# Mutating an antibody Fv against a Sphingomonas LexA family regulator

The target is a LexA family transcriptional regulator from Sphingomonas.

Target sequence: MPGFIFDRELVRSRMQEKGVNRSDLAKGVGLPHASAVSKIFNGERAVKVDEAARIYDFLDLRQVEGTGVRSIPIIGLAAAGNWRDAIAMPLGQMVIPDHLTGDRAFAIEVKGDSMNLLIDDGGWVAIDPEDQVLKAGKCYLIQNDEFGVTVKRYMSKPARFEPVSDNPEHKAFEVTDVRYHILGRVVWKGEPL

Starting Fv, numbered sequentially along its heavy (H:) and light (L:) chains: VH: QVQLQQSGAELVKPGASVKISCKASGVTSTSYTLNWVKQRPGKGLEWIGQINTDDGAANYNGKFKGKATLTADKSSSTAYMQLSSLSSEDSAVYFCARYTLPPFYPAMEYWGQGTSVTVSS VL: DIQMTQTTSSLSASLGDRVTISCRASQDVKDYLNWYQQKPDGTVKLLIYYTNELASGVPSRFSGSGSGTDYSLTISNLEQEDIATYFCQQDWYFPTTFGGGTKLEIK

Predicted complex (target, then binder):
Amino acid sequence: MPGFIFDRELVRSRMQEKGVNRSDLAKGVGLPHASAVSKIFNGERAVKVDEAARIYDFLDLRQVEGTGVRSIPIIGLAAAGNWRDAIAMPLGQMVIPDHLTGDRAFAIEVKGDSMNLLIDDGGWVAIDPEDQVLKAGKCYLIQNDEFGVTVKRYMSKPARFEPVSDNPEHKAFEVTDVRYHILGRVVWKGEPL
Amino acid sequence: QVQLQQSGAELVKPGASVKISCKASGVTSTSYTLNWVKQRPGKGLEWIGQINTDDGAANYNGKFKGKATLTADKSSSTAYMQLSSLSSEDSAVYFCARYTLPPFYPAMEYWGQGTSVTVSS
Amino acid sequence: DIQMTQTTSSLSASLGDRVTISCRASQDVKDYLNWYQQKPDGTVKLLIYYTNELASGVPSRFSGSGSGTDYSLTISNLEQEDIATYFCQQDWYFPTTFGGGTKLEIK
Repeated sequence: MPGFIFDRELVRSRMQEKGVNRSDLAKGVGLPHASAVSKIFNGERAVKVDEAARIYDFLDLRQVEGTGVRSIPIIGLAAAGNWRDAIAMPLGQMVIPDHLTGDRAFAIEVKGDSMNLLIDDGGWVAIDPEDQVLKAGKCYLIQNDEFGVTVKRYMSKPARFEPVSDNPEHKAFEVTDVRYHILGRVVWKGEPL
Repeated sequence: QVQLQQSGAELVKPGASVKISCKASGVTSTSYTLNWVKQRPGKGLEWIGQINTDDGAANYNGKFKGKATLTADKSSSTAYMQLSSLSSEDSAVYFCARYTLPPFYPAMEYWGQGTSVTVSS
Repeated sequence: DIQMTQTTSSLSASLGDRVTISCRASQDVKDYLNWYQQKPDGTVKLLIYYTNELASGVPSRFSGSGSGTDYSLTISNLEQEDIATYFCQQDWYFPTTFGGGTKLEIK
């Protein structure tokens, strides 16, 4: 679903070009005061679609409707022990719908058959790392000392992680007495055909 | 801003039970994973267990199985720990703590203020 | 369970000093090693996660290092606010376990 993209840096640049300060902008677009503008630029306040449109009109900017997609970095699983470096040097980019997750989303390249009921070798899955709440039926990227890093489906009653693979070597485990780390929820997938 | 507010100090007798609460605020979801930690003077910190507040699933340190029971009320964003059959060894400060995890390495980022439990003979 | 040992239970240093607090695990904890600060009023905060990553808002005079079984927290240029007890935690093995703490005092 396409959405309007509010480009903060374009707006700042245009304000500087036109000599419009934040107070001028607030008055011109019906925001209560300059601090509301500052909070929008600092990320402390969301901008509503109608507010963004009024800002663009006031500054004589053309509204460019978003493509409904954005790029996220593809991270190598071999860098599991050094995730900061892996984010800084991604393997590539994956395109996802832009409303799925926040700014910290990443993708992993699927290798092998550990998740072949979800996606085949050579595909990608997108991860929302800020979604740490285990809900039954959802898939998560998880790490523990037995299997390293893989995707499993969380189920309740009993609380457990189930493989998303038809290979019997990939095992389910109950969460009792096992340490595991949730790296995020799987929110999207893509594969070449 | 995530904040964890715990119930007040408890003075209790040996053999009794006590129930400590931990209420989360500043969160966008009523479901989260909450950890409980015990601190006795000179013994450092001990992890008691964690609870998934969505489905009530708990995972306990074996040392605390039978001692602690974790529950949660999703509608009020409040988690509870009950300690049973109290003895002097249960006299401690008890913390709730929440992992908040962008991007990759989980740690207990948010801590409650602690609840002092004193078991007097 | 993985034993986490902080052999120094108490440490005194002067303002401006550099101190190192050690933490040893009974097995390789794969760099899943966190450091927490507990102020005298009892409040606890995360300082360092994953051996050497600074938590949000933590001054750069704090740093972490180590690998395998041997880890360290270094505080450079000590300030009065650094009076606290420091705990390490391994988070690789079940159950997660903590060190006994190192109390830092300014003389």

All structures and binding outcomes described here were predicted by computation, and none was measured.

## CDR-L2 and target R84

The mutant L:N52->D was predicted to be harmless, performing about as well as the starting design. L:N52, in CDR-L2, had only grazed target R84, whereas the aspartate formed a salt bridge with it, and L:W92 gained packing on target H181. Neighboring L:E53 already paired with R84, so a second carboxylate may have had little to add. The starting design remained the incumbent, the best design so far and the parent of the next mutant.

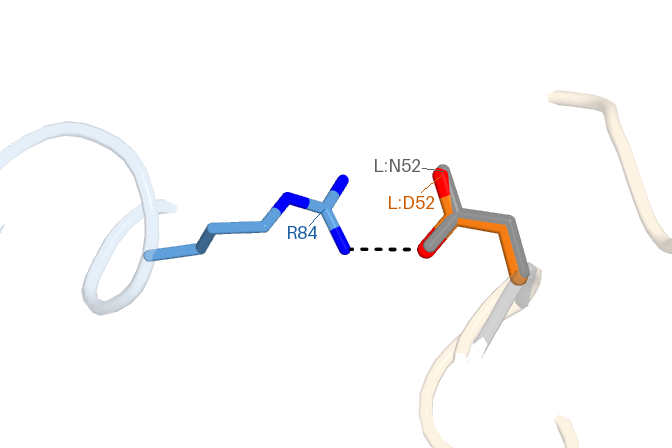
L:N52->D beside target R84, with the old binder laid onto the new pose, the old side chain in gray, the new one in orange and target residues in blue. In every panel, a dashed line is a polar contact in that particular model; the discussion ignores those that don't recur across predictions.

## CDR-H3 near target R104

H:P102->I was predicted to be helpful, and this mutant became the incumbent. The CDR-H3 proline had packed against target R104, while the isoleucine made only glancing contact with R104 and E130. These contacts did not explain the gain. One possibility is that removing a proline, whose ring restricts the backbone, let the loop settle more comfortably.

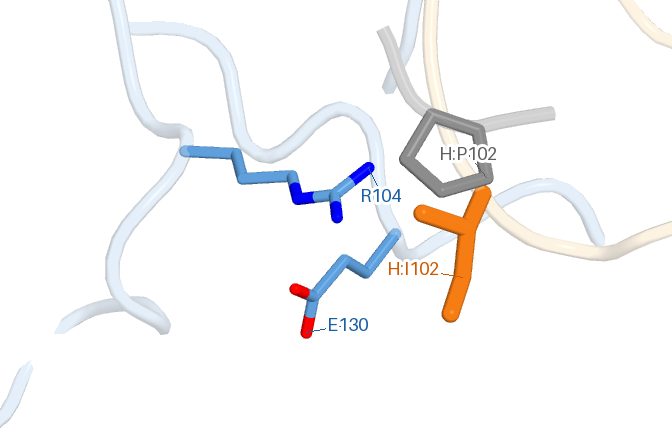
H:P102->I with target R104 and E130.

## The light chain along target H181 and R179

In CDR-L1, L:Y32->F was predicted to be harmless but was no improvement, so it was not kept. The tyrosine had hydrogen-bonded to target Q143 and packed on H181. Phenylalanine, which lacks the hydroxyl, lost the bond and retained the packing, suggesting that the bond was dispensable.

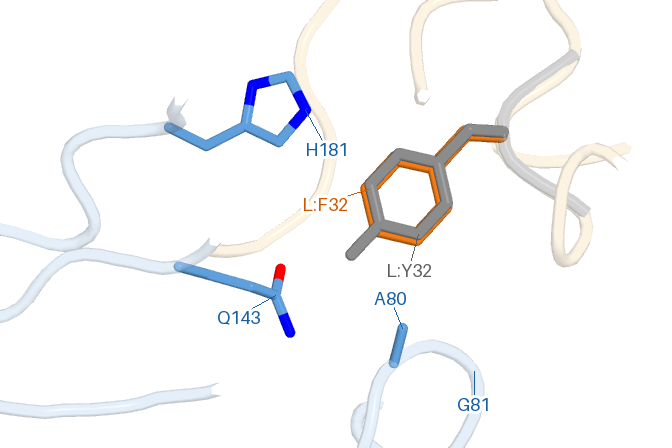
L:Y32->F with target A80, G81, Q143 and H181, the old binder laid onto the new pose.

The CDR-L3 mutation L:F94->I was predicted to be harmful and was dropped. The phenylalanine had lain against target D177, V178 and R179, whereas isoleucine packed on N144 and R179. The heavy chain shifted too: H:N59 lost its packing on target T176 and its hydrogen bond to the D177 backbone, and the salt bridge from H:K65 to D177 broke. New packing by H:S31, H:W47 and H:Y99 evidently did not compensate. A flat ring probably supported this target loop better than a branched side chain could.

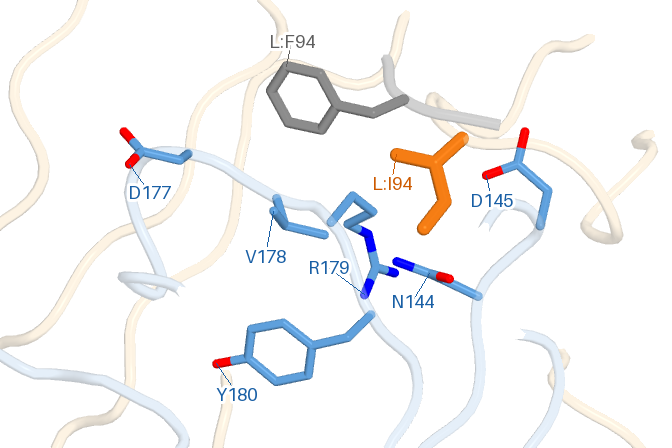
L:F94->I with target N144, D145 and D177 through Y180.

## The heavy-chain loops near target Q132

Together, H:S31->G + H:P106->Q + L:N52->D were predicted to be harmless, leaving the incumbent in place. In CDR-H1, the serine had brushed target V133 and K135, and glycine brushed only V133. In CDR-H3, glutamine exchanged the proline's packing on target H181 for a hydrogen bond to Q132, while H:L101 gained packing on E130. L:D52 made a salt bridge to target R84, where the asparagine had by now formed a hydrogen bond. The mutations may each have mattered little, or may have offset one another.

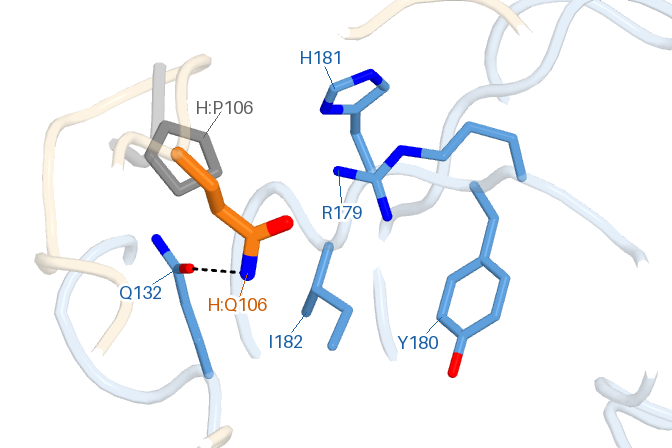
H:P106->Q with target Q132 and R179 through I182.

## Aromatic side chains of CDR-L3 and CDR-H3

L:F94->W was predicted to be harmful, and phenylalanine stayed. Of the old packing on target D177, V178 and R179, tryptophan retained only the contact with R179. As with isoleucine, H:N59 and H:K65 lost their hold on T176 and D177, although H:L101 and L:W92 picked up packing elsewhere. Being aromatic was apparently not enough, and the site seemed to need a ring of the right size.

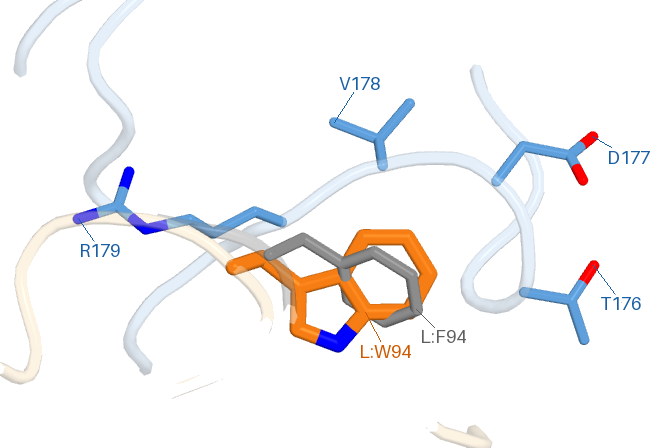
L:F94->W with target T176 through R179.

The mutant H:F104->V, in CDR-H3, was predicted to be harmful and was discarded. Phenylalanine had spanned a hydrophobic patch formed by the target's helical W83 and I87 and its strand residue F106. Valine reached only W83, and the likely cost was burying less of that nonpolar surface.

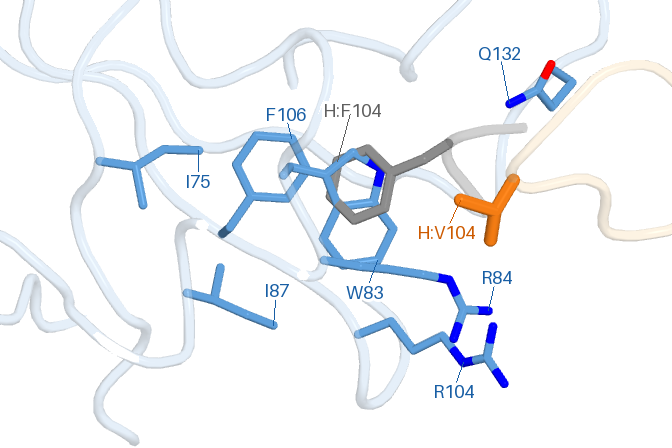
H:F104->V with target residues including W83, I87 and F106.

## CDR-H1 and CDR-H3 along target P129 to K135

The combination H:T33->E + H:L101->S + H:P106->Q was predicted to be helpful, and all three were carried forward. In CDR-H1, H:T33 had made no lasting target contact, and the glutamate only skimmed L134. H:L101 had lightly touched target P129, E130 and Q132, and the serine stayed in light contact with E130 and Q132. Glutamine replaced the proline's packing on target H181 with hydrogen bonds to R179 and H181. New hydrogen bonds also ran from the H:I102 backbone to target Q132 and from the L:D91 backbone to R179.

Polar side chains may have suited this largely polar surface, but no single mutation could be credited. H:P106->Q had already appeared with other partners without any net benefit.

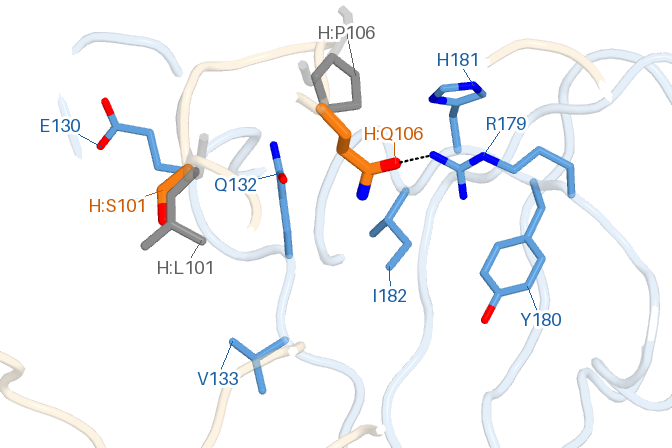
H:P106->Q and H:L101->S with target residues including E130, Q132, R179 and H181.

On its own, H:S31->G was predicted to be harmless, and the incumbent was unchanged. The serine had been hydrogen-bonded to target K135, while glycine merely lay near V133 and K135. That bond seemed to be worth little, as is common when water can replace a polar partner.

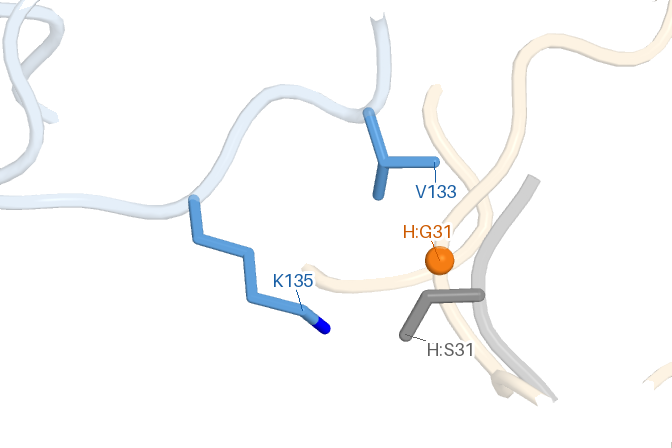
H:S31->G with target V133 and K135.

H:P103->G was predicted to be very harmful and was rejected. This CDR-H3 proline had packed on target R104 and P129, whereas glycine scarcely reached R104. Its neighbors rearranged: H:F104 left target I87 and F106 for R104 and P129, and H:I102 lost its backbone hydrogen bond to Q132, though H:S101 gained packing there. The proline probably both supplied contact surface and held the loop in a shape that aimed H:F104 at its patch, which flexible glycine could not do.

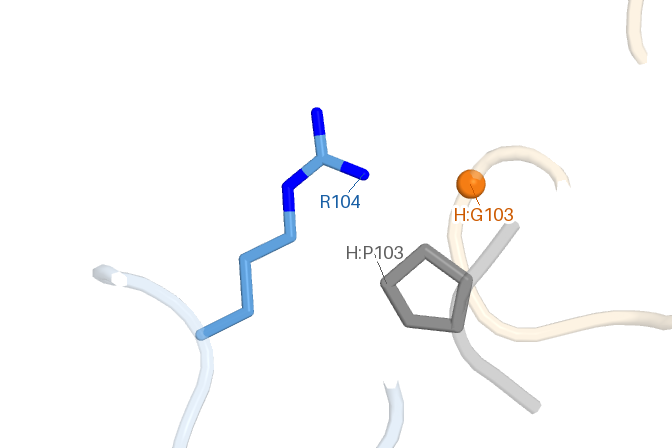
H:P103->G with target R104, the old binder laid onto the new pose.

## Around target D145 and D177

For L:Y93->S, in CDR-L3, the change was predicted to be harmful, so tyrosine was retained. It had made only faint contact with target D145 and R179, and serine kept just the touch on R179. The larger changes lay elsewhere. L:W92 lost its packing on target N144 while gaining a hydrogen bond to D145, and both H:N59 and H:K65 let go of D177. The tyrosine may have helped position its neighbors.

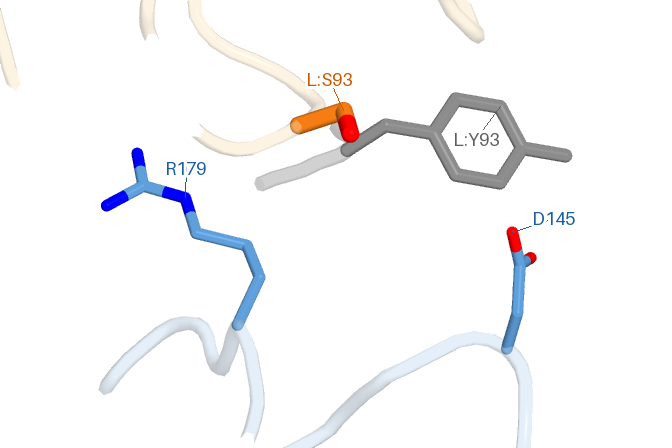
L:Y93->S with target D145 and R179.

The CDR-H2 mutation H:N59->W was predicted to be harmful and was not adopted. Asparagine had hydrogen-bonded to the backbone of target V175, D177 and V178 and packed on T176. Tryptophan packed broadly on V175, T176, R179 and Y180 but made none of those bonds, and the L:D91 backbone lost its bond to R179. An exposed stretch of backbone offers polar groups, which a small amide probably satisfied better than a bulky ring.

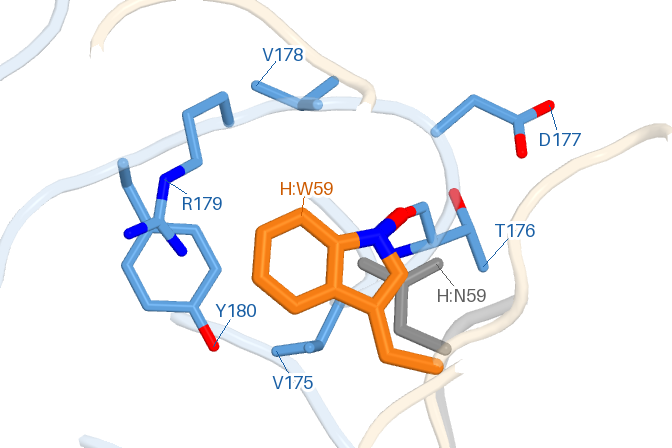
H:N59->W with target V175 through Y180.

L:K30->N, in CDR-L1, was predicted to be helpful and gave a new incumbent. The lysine had made slight contact with target D145, and asparagine had no persistent target contact. The gains appeared in CDR-H3, where H:F104 added packing and a backbone-to-backbone hydrogen bond with target P129, and the H:Y105 backbone bonded to Q132. L:Y50 lost its bond to the target G81 backbone. The local contacts did not explain the benefit, which may have come from a small shift of the whole Fv.

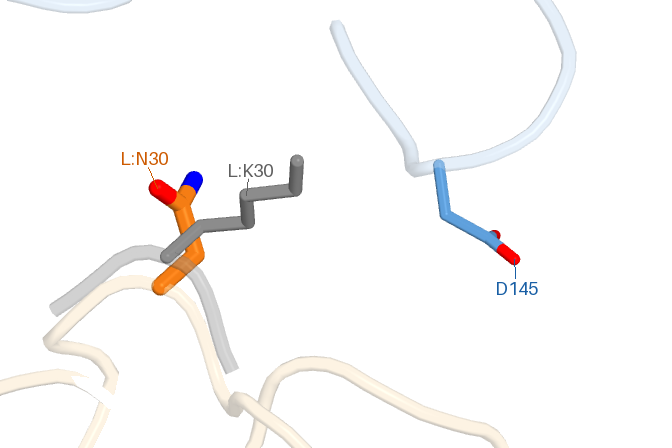
L:K30->N with target D145.

## CDR-H3 and CDR-L2 between target W83 and E130

The mutant H:S101->D + H:P103->R + L:Y50->R was predicted to be very harmful and was set aside. H:S101 had hydrogen-bonded to the target E130 backbone, and H:P103 had packed on R104, P129 and E130. Neither replacement held a steady contact. In CDR-L2, arginine gave up the tyrosine's packing on target W83 and R84 and only grazed G81. L:D91 gained packing on target H181, but the contacts of H:D55 with S156, H:I102 with Q132 and H:F104 with I87 were lost.

Each new charge replaced a residue that had touched a like-charged one: target E130, R104 and R84, respectively. Repulsion was therefore plausible, as was loss of the proline's rigidity, but the blame could not be divided.

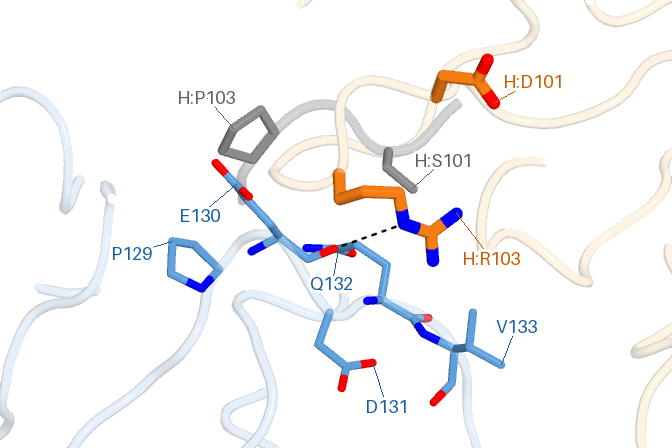
H:P103->R and H:S101->D with target P129 through V133, the old binder laid onto the new pose.

## CDR-L3 against target D177

L:F94->Y was predicted to be harmless, with no advantage over the incumbent, and was not kept. Tyrosine preserved the packing on target D177, V178 and R179 and added a hydrogen bond to D177. Taken with the isoleucine and tryptophan mutants, this suggested that the site favored a single six-membered ring, with or without a hydroxyl.

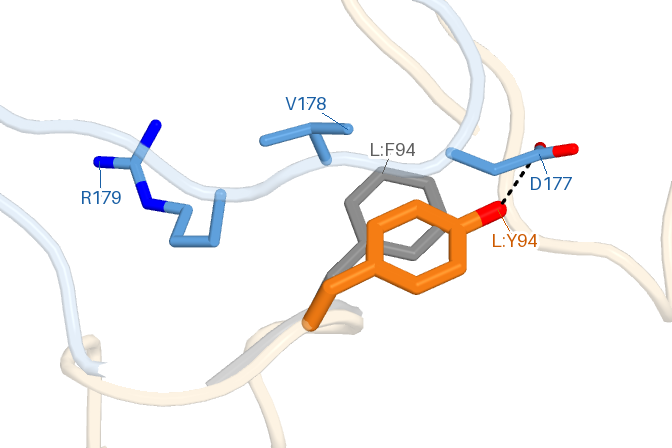
L:F94->Y with target D177, V178 and R179.

## The heavy chain near target I182

H:S31->G + H:T53->L + H:Q106->N was predicted to be very harmful, and the incumbent stood. The light touch at H:31 moved from target V133 and K135 to V133 and L134. Neither residue at H:53, in CDR-H2, made steady target contact. H:Q106 had by now been packing on target Q132 and I182 and hydrogen-bonding to Q132 and the I182 backbone. The shorter asparagine kept only the Q132 bond. H:Y32 and L:D91 gained packing, but H:D55 lost its bond to target S156, and H:F104 lost its I87 packing and P129 backbone bond.

Since H:S31->G alone had been harmless in an earlier incumbent, suspicion fell on the other two mutations. The glutamine's lost reach was a plausible cause, but an indirect effect of H:T53->L could not be excluded.

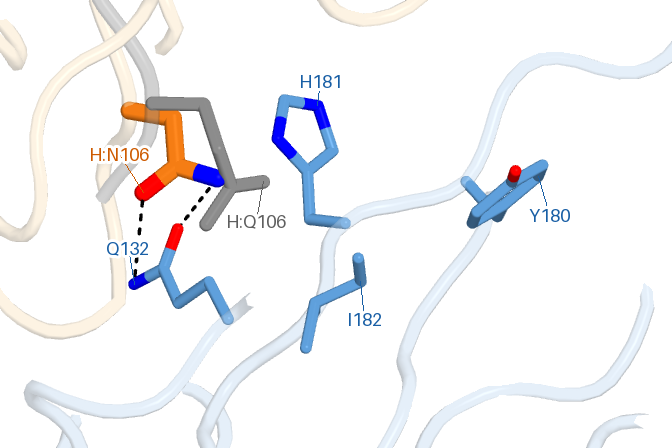
H:Q106->N with target Q132, Y180, H181 and I182.

## The resulting interface

The best design carried H:T33->E + H:L101->S + H:P102->I + H:P106->Q + L:K30->N. It was predicted to be far better than the starting design, and its interface was modelled with confidence.

Final Fv: VH: QVQLQQSGAELVKPGASVKISCKASGVTSTSYELNWVKQRPGKGLEWIGQINTDDGAANYNGKFKGKATLTADKSSSTAYMQLSSLSSEDSAVYFCARYTSIPFYQAMEYWGQGTSVTVSS VL: DIQMTQTTSSLSASLGDRVTISCRASQDVNDYLNWYQQKPDGTVKLLIYYTNELASGVPSRFSGSGSGTDYSLTISNLEQEDIATYFCQQDWYFPTTFGGGTKLEIK

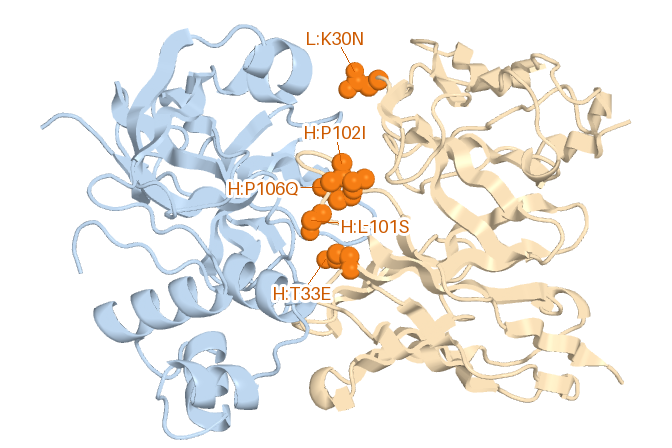
The whole final complex, with the target in pale blue, the binder in pale orange and side chains that differ from the start as orange spheres.

## What the target wants from a binder

The predictions favored a large hydrophobic ring at H:104 to cover target W83, I87 and F106, with proline at H:103 beside it. Around that pair, they favored isoleucine over proline at H:102, and serine at H:101 and glutamine at H:106 facing target E130, Q132 and I182. The latter two earned their place only as a set with H:E33.

Along the target loop from V175 to R179, the predictions favored a small amide at H:59 to bond with the backbone, phenylalanine or tyrosine at L:94, and tyrosine beside it at L:93. The best design also kept salt bridges from H:D54 to target K135, H:K65 to D177, L:E53 to R84 and L:D91 to R179, though these residues were never mutated. Asparagine was preferred to lysine at L:30, while the hydrogen bonds of H:S31 and L:Y32 appeared optional, as did an extra charge at L:52.

The changes to avoid were shrinking H:F104 or L:Y93, replacing H:P103, putting tryptophan at H:59 or L:94 or isoleucine at L:94, and, less certainly, shortening H:Q106 or placing charges next to like charges. New contacts did not reliably bring a predicted gain, and every mutant that loosened the hold on target D177 or I87 was predicted to be harmful.